User: The target is an M23 family metallopeptidase from Clostridium, possibly just one domain of it. The site mixes greasy side chains, acidic groups and exposed backbone, much of it on loops. How does a minibinder cover the grease while giving the polar groups partners?

Target: MILDYSMDSTVYFPTLDQYKCNPALIIQGDVSEPVAAPAEAQVTEVGSNEEIGNYVVLDLGSGYTAVCGQLKDVQVAQKQYVAKDTILGYVAEPTKYYSIEGNNVYFELMHDGEPVDALDYLE

Starting binder: SPIRRRIFEKMIYYRRQIRRLKKKNPELYKRAKAIFNAGRAAANQTPDPEIMEKLSEEAFAEIEAILAQQ

Computed backbone of the complex, before any changes:
């Protein structure tokens, strides 16, 4: 883990040189390392933006949603159902927003649209 | 980074131990949770992995001492 989740206090973001809240976990990865689904899910979106690169949005059920970003070679499509450990894609080189942090997976967990601490759900 | 991975695995482990404490001993739970949260907040202020490791391990050691009291 490079940058920790925190919505109640700040985290230092080296690339931005800013202290801000973090809705996600920024997890260290190696380029081309596979990124797997954390649980069974439906893929609701496959997209790209400047901040987190290529990303996949997962509906995990019971109001939980996950976003996995900083991906390349995405292996899944919108509306696809995946089992736990299905390969979603592979770790890409970071976007310019995470150049100092380095190679990473962006992982945001939400419950009913609100960011939550993914650490509370890892077993 | 082996340091970052080890600390992350310990965060998962100690969070689990603290959660189990909630029902058994609410007073120890409150103390351990406060230490865990303070350790994360302190570690979040530095990009230096050695300082992050030191702050995290200090919190884990305090949590271990609390777990020994149950």
């Amino acid at each position: 883990m490079i940058l920790d989740y925190s919505m109640d206090s700040t985290v230092y973001f080296p690339t931005l040189d800013q202290y801000k809240c973090n809705p996600a976990l920024i997890i260290q990865g190696d380029v081309s390392e596979p990124v797997a689904a954390p649980a069974e899910a439906q893929v609701t979106e496959v997209g790209s933006n400047e901040e987190i690169g290529n990303y996949v949005v997962l509906d995990l059920g019971s109001g939980y949603t996950a976003v996995c970003g900083q991906l390349k070679d995405v292996q899944v499509a919108q509306k696809q159902y995946v089992a736990k450990d299905t390969i979603l894609g592979y770790v890409a080189e970071p976007t310019k927003y995470y150049s100092i942090e380095g190679n990473n997976v962006y992982f945001e967990l939400m419950h009913d649209g609100e960011p939550v601490d993914a650490l509370d759900y890892l077993e | 980074s082996p340091i970052r991975r080890r600390i992350f695995e310990k965060m998962i482990y100690y969070r689990r131990q603290i959660r189990r404490l909630k029902k058994k001993n609410p007073e120890l739970y409150k103390r351990a949770k406060a230490i865990f949260n303070a350790g994360r907040a302190a570690a979040n202020q530095t990009p230096d992995p050695e300082i992050m490791e030191k702050l995290s391990e200090e919190a884990f050691a305090e949590i271990e001492a609390i777990l020994a009291q149950q």

Model: It uses two helices. The first lies across the target's M1, L119 and L122, while the second reaches D4, D117 and the strand carrying V11 and Y12. All structures and binding changes here are computed from modelled interfaces, not measured. Each mutant is compared with the parent sequence, the best binder design up to that point.

User: The binder's R40, on the second helix, forms salt bridges with the target's D4 and D117. Good or bad for binding: R40→M?

Model: Bad, by a large predicted margin, and the mutant has no reliable placement on the target. Methionine is long but uncharged, which probably leaves the aspartates without a partner.

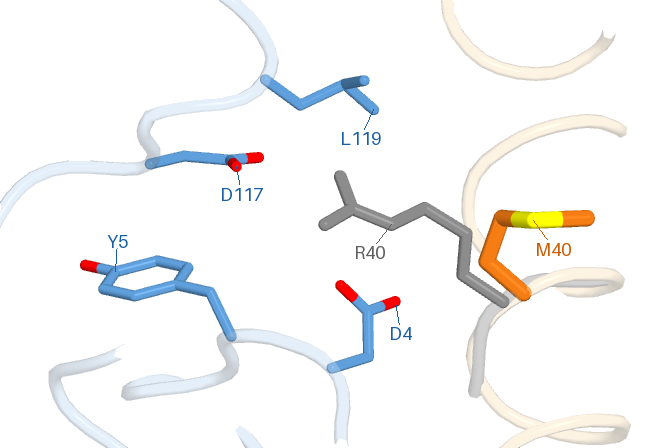
R40→M overlaid on the parent's pose near target D4 and D117, with the old side chain gray, the new one orange and target residues blue. Dashes in these pictures mark polar contacts in a single prediction; the text counts only contacts that most of the models share.

User: The binder's R19, on the first helix, hydrogen-bonds to the target's D120 backbone and pairs with E123. Does R19→D together with R40→Y outperform the parent sequence?

Model: No, it is predicted to underperform badly, with no dependable bound arrangement. Aspartate could repel the acidic neighbors, and tyrosine lacks arginine's charge, but their effects cannot be separated.

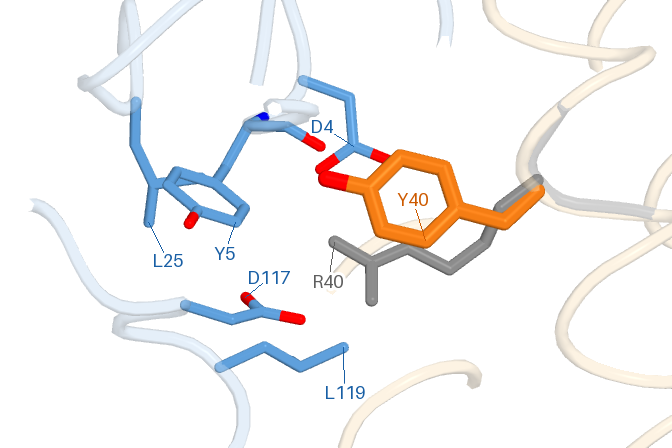
R40→Y overlaid on the parent's pose, beside target D4, D117 and L119.

User: On the binder's first helix, R4 rests against the target's M1 and I2, while R15 touches L119 and forms a salt bridge with D120. With R4→H and R15→S, would binding get stronger?

Model: Yes, much stronger in the prediction, and this becomes the parent sequence. H4 keeps the old contacts, adds Q28 and makes a backbone-to-backbone hydrogen bond with M1. S15 hydrogen-bonds to the L119 backbone, and the binder's R5 now reaches the target's Q28, D30 and E33. Shorter side chains may let the helix settle closer, though neither mutation can be credited alone.

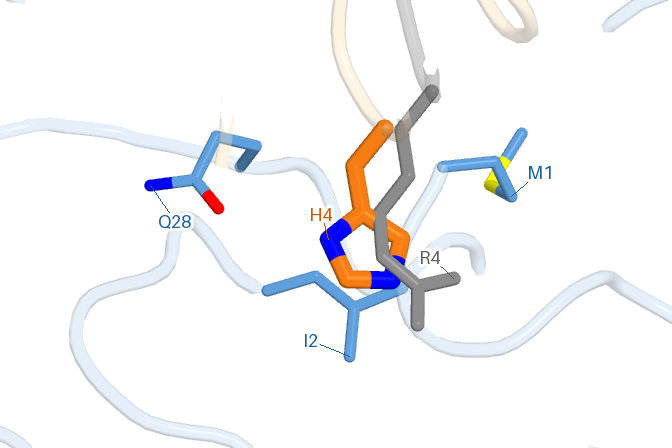
R4→H beside target M1, I2 and Q28.

User: That R5 leans on the target's Q28 and forms salt bridges with D30 and E33. Would R5→Y disrupt binding?

Model: No, it enhances predicted binding and is carried forward. Tyrosine keeps the Q28 contact but gives up the salt bridges, and the binder's H4 loses touch with I2. The contacts don't explain the gain, though they suggest those charge pairs are dispensable.

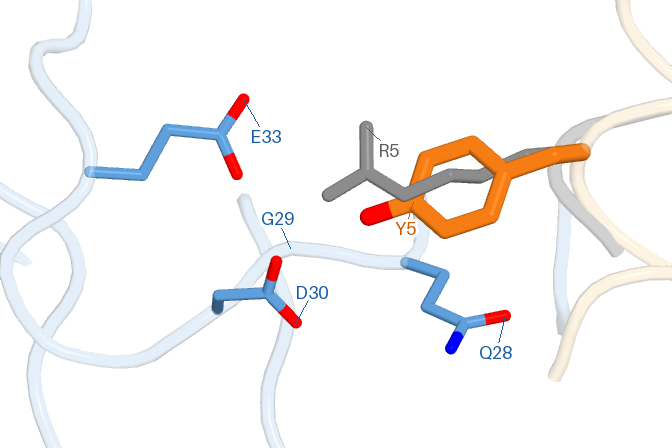
R5→Y near target Q28, D30 and E33.

User: The binder's I12, on the first helix, sits against the target's L122. Is I12→F good or bad for binding?

Model: Very bad, according to the model, which cannot place the mutant with confidence. Both residues are hydrophobic, so shape is the likely trouble: a rigid ring may not fit where isoleucine does.

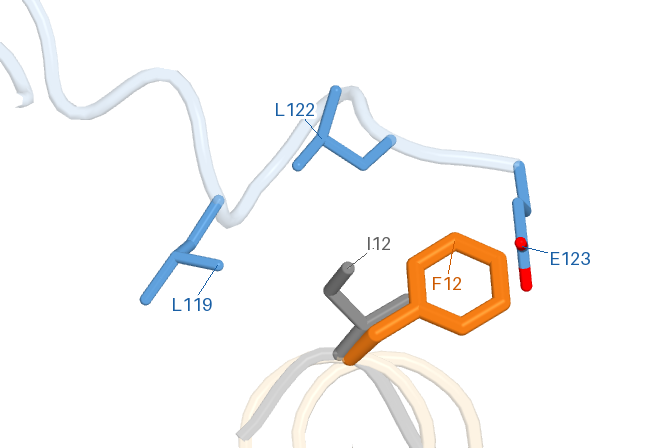
I12→F overlaid on the parent's pose, near target L119, L122 and E123.

User: The binder's R19 now touches the target's D120 and hydrogen-bonds to the backbone of L119, D120 and L122. Is it correct that R19→N outperforms the parent sequence?

Model: Correct, it is predicted to bind better and becomes the new parent sequence. Asparagine keeps the bonds to L119 and L122 and still touches D120. The binder's R16 gains contact with L122 and E123, while its M11 loses contact with L119 and its S15 loses its hydrogen bond there. A compact amide seems to suit this exposed backbone without needing a charge.

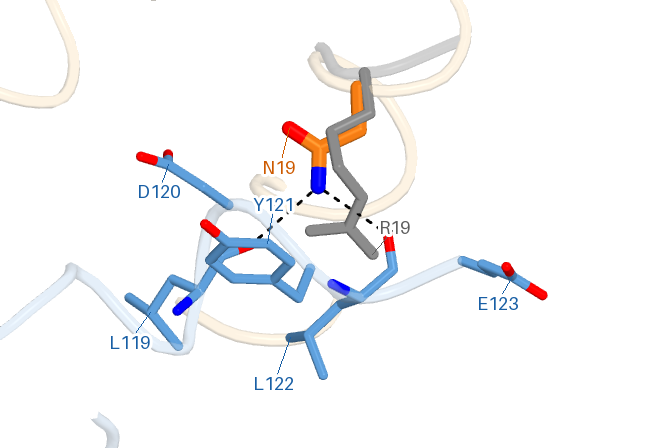
R19→N beside target L119, D120 and L122.

User: The binder's H4 touches the target's M1 and bonds to its backbone, and the binder's F8 covers M1 and I27. If it carried H4→N and F8→R, would binding strengthen?

Model: No, it is expected to weaken. N4 only grazes M1, I2 and Q28, and R8 retains I27 but not M1. Losing the rings around that methionine plausibly costs hydrophobic contact, although either mutation could be responsible.

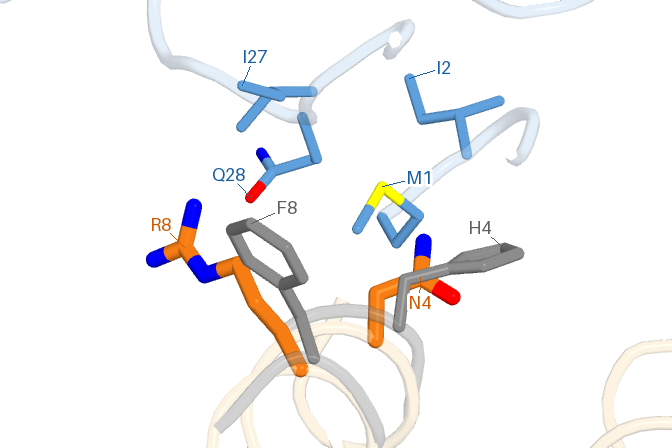
H4→N and F8→R near target M1, I2, I27 and Q28.

User: The binder's R16, on the first helix, lies along the target's L122 and E123. Would R16→M disrupt binding?

Model: Yes, severely, in the prediction. The binder adopts a different pose, with M16 against the target's A39. Arginine's charge near the acidic end of the target may help set the orientation, even without a salt bridge.

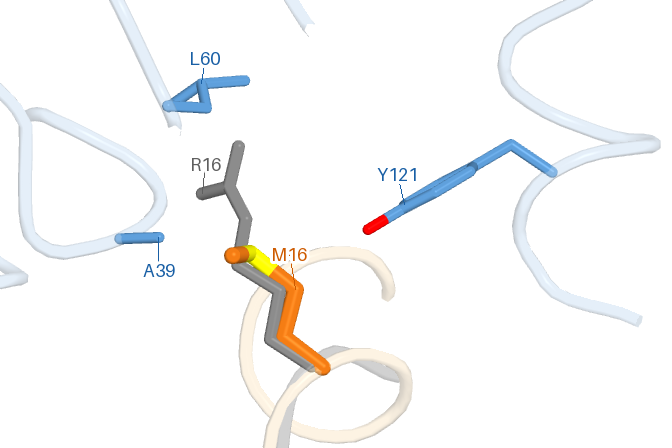
R16→M near target A39, L60 and Y121, with the parent binder overlaid on the mutant's pose.

User: The binder's R40 still pairs with the target's D4 and D117. Good or bad: R40→K?

Model: Bad, with a large predicted loss. Lysine keeps the salt bridges, but the binder's S1 and N44 lose their hydrogen bonds to Q28 and Y12, and H4 stops resting on M1. Charge alone seems insufficient; arginine's reach and flat guanidinium group may hold the whole binder in register.

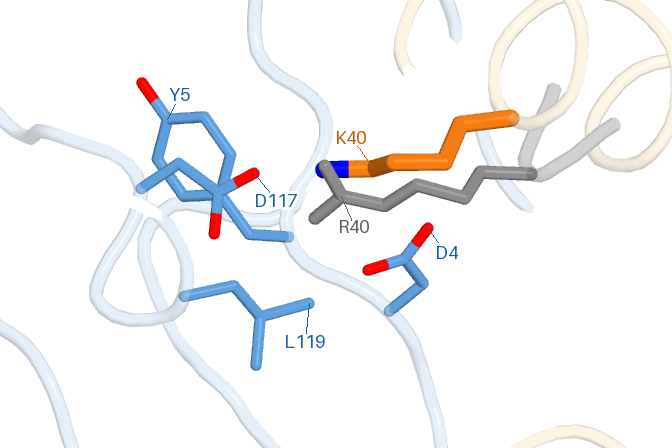
R40→K beside target D4 and D117.

User: At that same position between the target's aspartates, does R40→F outperform the parent sequence?

Model: No, the model puts it far behind and finds no trustworthy pose. Phenylalanine is flat like guanidinium, but offers the carboxylates neither charge nor hydrogen bond donors.

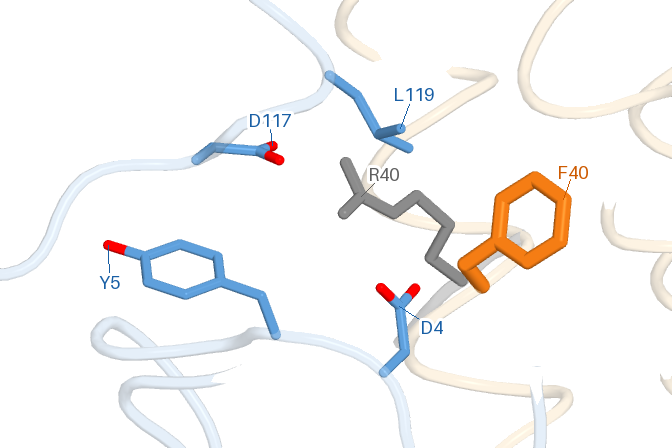
R40→F overlaid on the parent's pose, near target D4, D117 and L119.

User: If the binder carried R40→L in place of that aspartate-bridging arginine, would binding get stronger?

Model: No, predicted binding weakens sharply, and the placement is uncertain. Leucine suits a helix, but presumably puts grease where the acids need a polar partner.

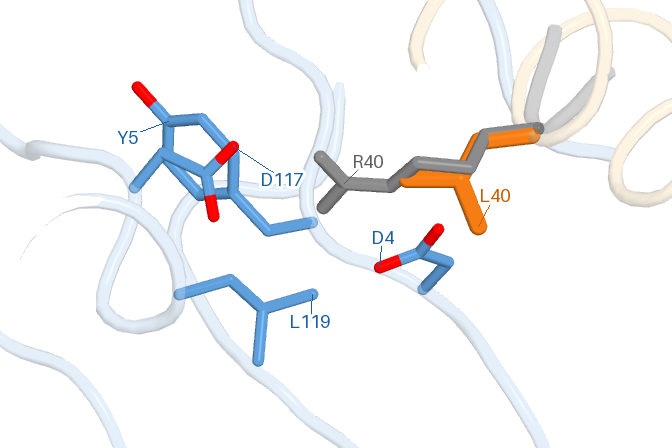
R40→L overlaid on the parent's pose, near target D4, D117 and L119.

User: On the binder's first helix, M11 touches the target's M1, while N19 touches D120 and bonds to the L119 and L122 backbone. Would M11→I with N19→K disrupt binding?

Model: Yes, the computed disruption is large. I11 touches L119 instead of M1, and K19 keeps only the bond to L122. The binder's S15 regains its bond to L119, but R16 loses L122. The helix may sit less snugly, though the blame cannot be assigned to one mutation.

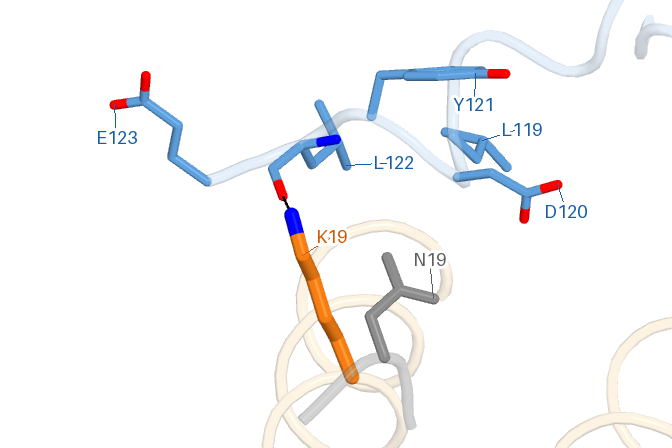
N19→K beside target L119, D120 and L122.

User: The binder's P47, in the loop after the second helix, rests on the target's Y12. Good or bad for binding: P47→Y?

Model: Neither, as predicted binding stays about the same, so the parent sequence keeps proline. Tyrosine touches I2, P14 and I100 as well as Y12. The extra contact may be offset by losing proline's rigidity.

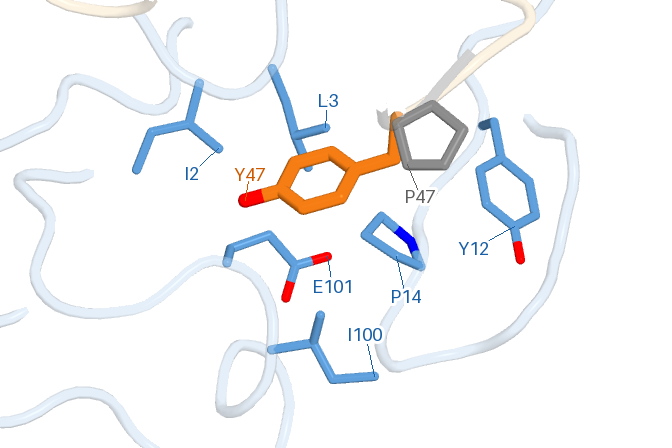
P47→Y among target I2, Y12, P14 and I100.

User: Returning to the binder's M11, which lies against the target's M1, is it correct that M11→R outperforms the parent sequence?

Model: Incorrect; it falls far short in the prediction. R11 forms a salt bridge with D4, the binder's N44 also bonds to D4, and R40 gains L119. However, S1 loses the target's Q28, H4 no longer rests on M1, and F8 loses I27. The new charge pair may pull the first helix off its hydrophobic seat.

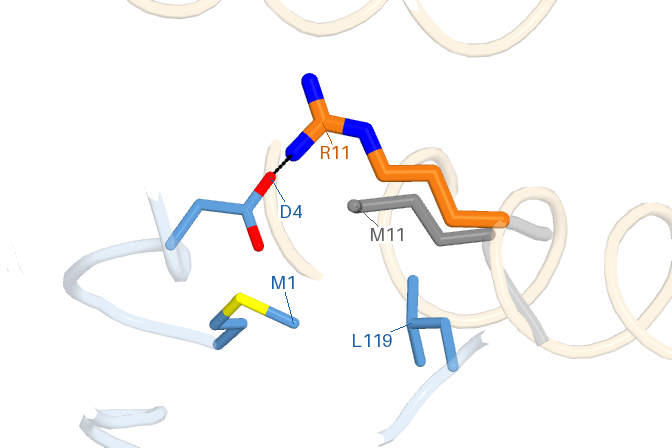
M11→R near target M1, D4 and L119.

User: With R40→G replacing the binder's link to the target's D4 and D117, would binding get stronger?

Model: No, it is modelled as far weaker, with no convincing docked position. Glycine leaves no side chain for the aspartates and may also loosen the helix.

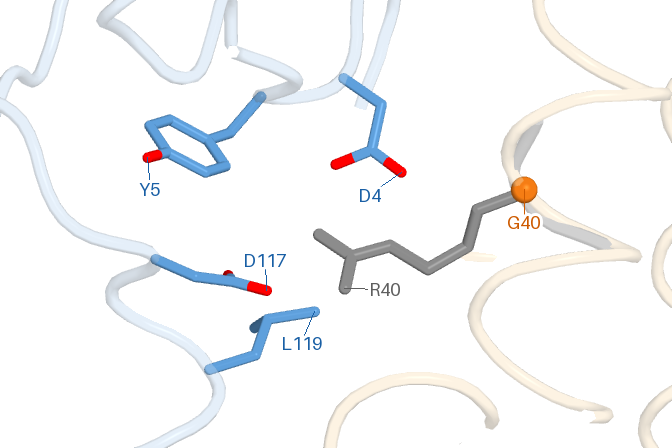
R40→G overlaid on the parent's pose, near target D4 and D117.

User: S1, at the binder's N-terminus, hydrogen-bonds through its backbone to the target's Q28. Would S1→L disrupt binding?

Model: Yes, predicted binding drops, and leucine makes no lasting contact with the target. Serine often caps the start of a helix, so it may be what holds this backbone in position.

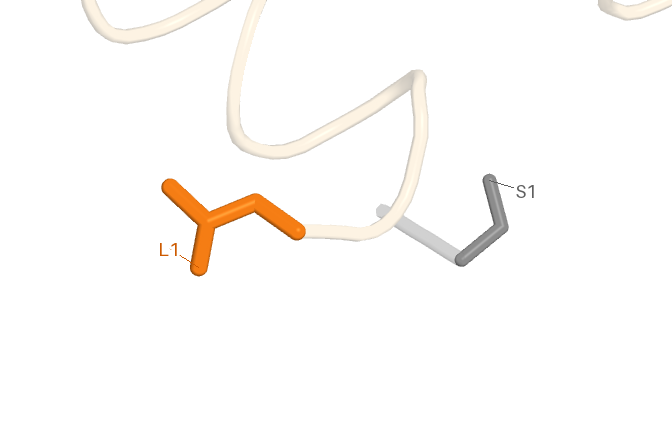
S1→L with the parent binder overlaid on the mutant's pose and no target residue near enough to draw.

User: The binder's N44, on the second helix, touches the target's V11 and makes a backbone-to-backbone hydrogen bond with Y12. Good or bad: N44→Q?

Model: Bad for predicted binding. Glutamine touches L3, D4 and V11 and bonds to the D4 backbone, while the binder's R40 gains L119. But the Y12 bond goes, as do the binder's Q45 bond to T10, P47 contact with Y12 and H4 side-chain contact with M1. The extra methylene probably nudges the binder off the strand.

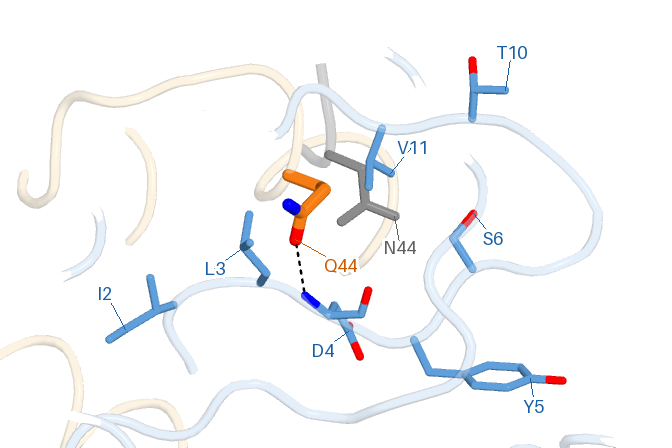
N44→Q near target L3, D4, T10 and V11.

User: Which design comes out best overall, and what does this target want from a binder?

Model: The best carries R4→H, R5→Y, R15→S and R19→N. It is predicted to bind far better than the start, with a confidently modelled interface.

Final binder: SPIHYRIFEKMIYYSRQINRLKKKNPELYKRAKAIFNAGRAAANQTPDPEIMEKLSEEAFAEIEAILAQQ

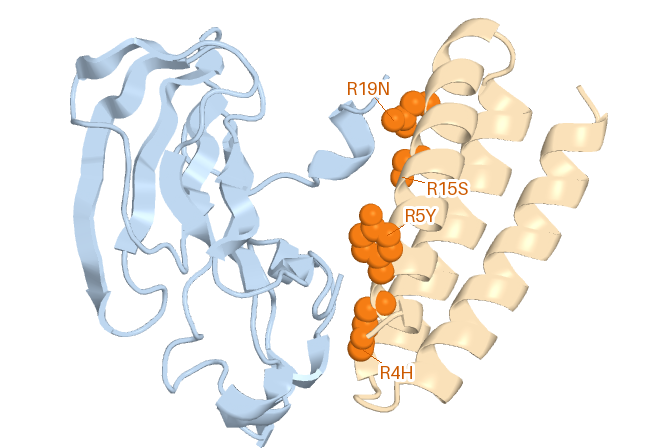
The final complex, with the target pale blue, the binder pale orange and side chains that differ from the start as orange spheres.

Model: The predictions favor arginine at binder position 40, bridging the target's D4 and D117; no replacement tried matches it, even lysine. They favor hydrophobic cover from the binder's F8 and M11 over the target's M1, and from I12 against L122, with R16 alongside L122 and E123. The binder's F36 also rests on L119 and its K33 pairs with D120, though neither is tested.

Where the target offers backbone, the predictions favor compact polar residues: N19 at L119 and L122, N44 at Y12 and, as a pair of mutations, H4 at M1 with S15 beside L119. The binder's S1 is preferred to leucine near Q28, and tyrosine to arginine at position 5, while position 47 accepts proline or tyrosine.

They argue against an aromatic ring at binder position 12, arginine at 11, methionine at 16 and a longer amide at 44. Above all, they give little reason to chase extra contacts or salt bridges at the expense of the existing fit.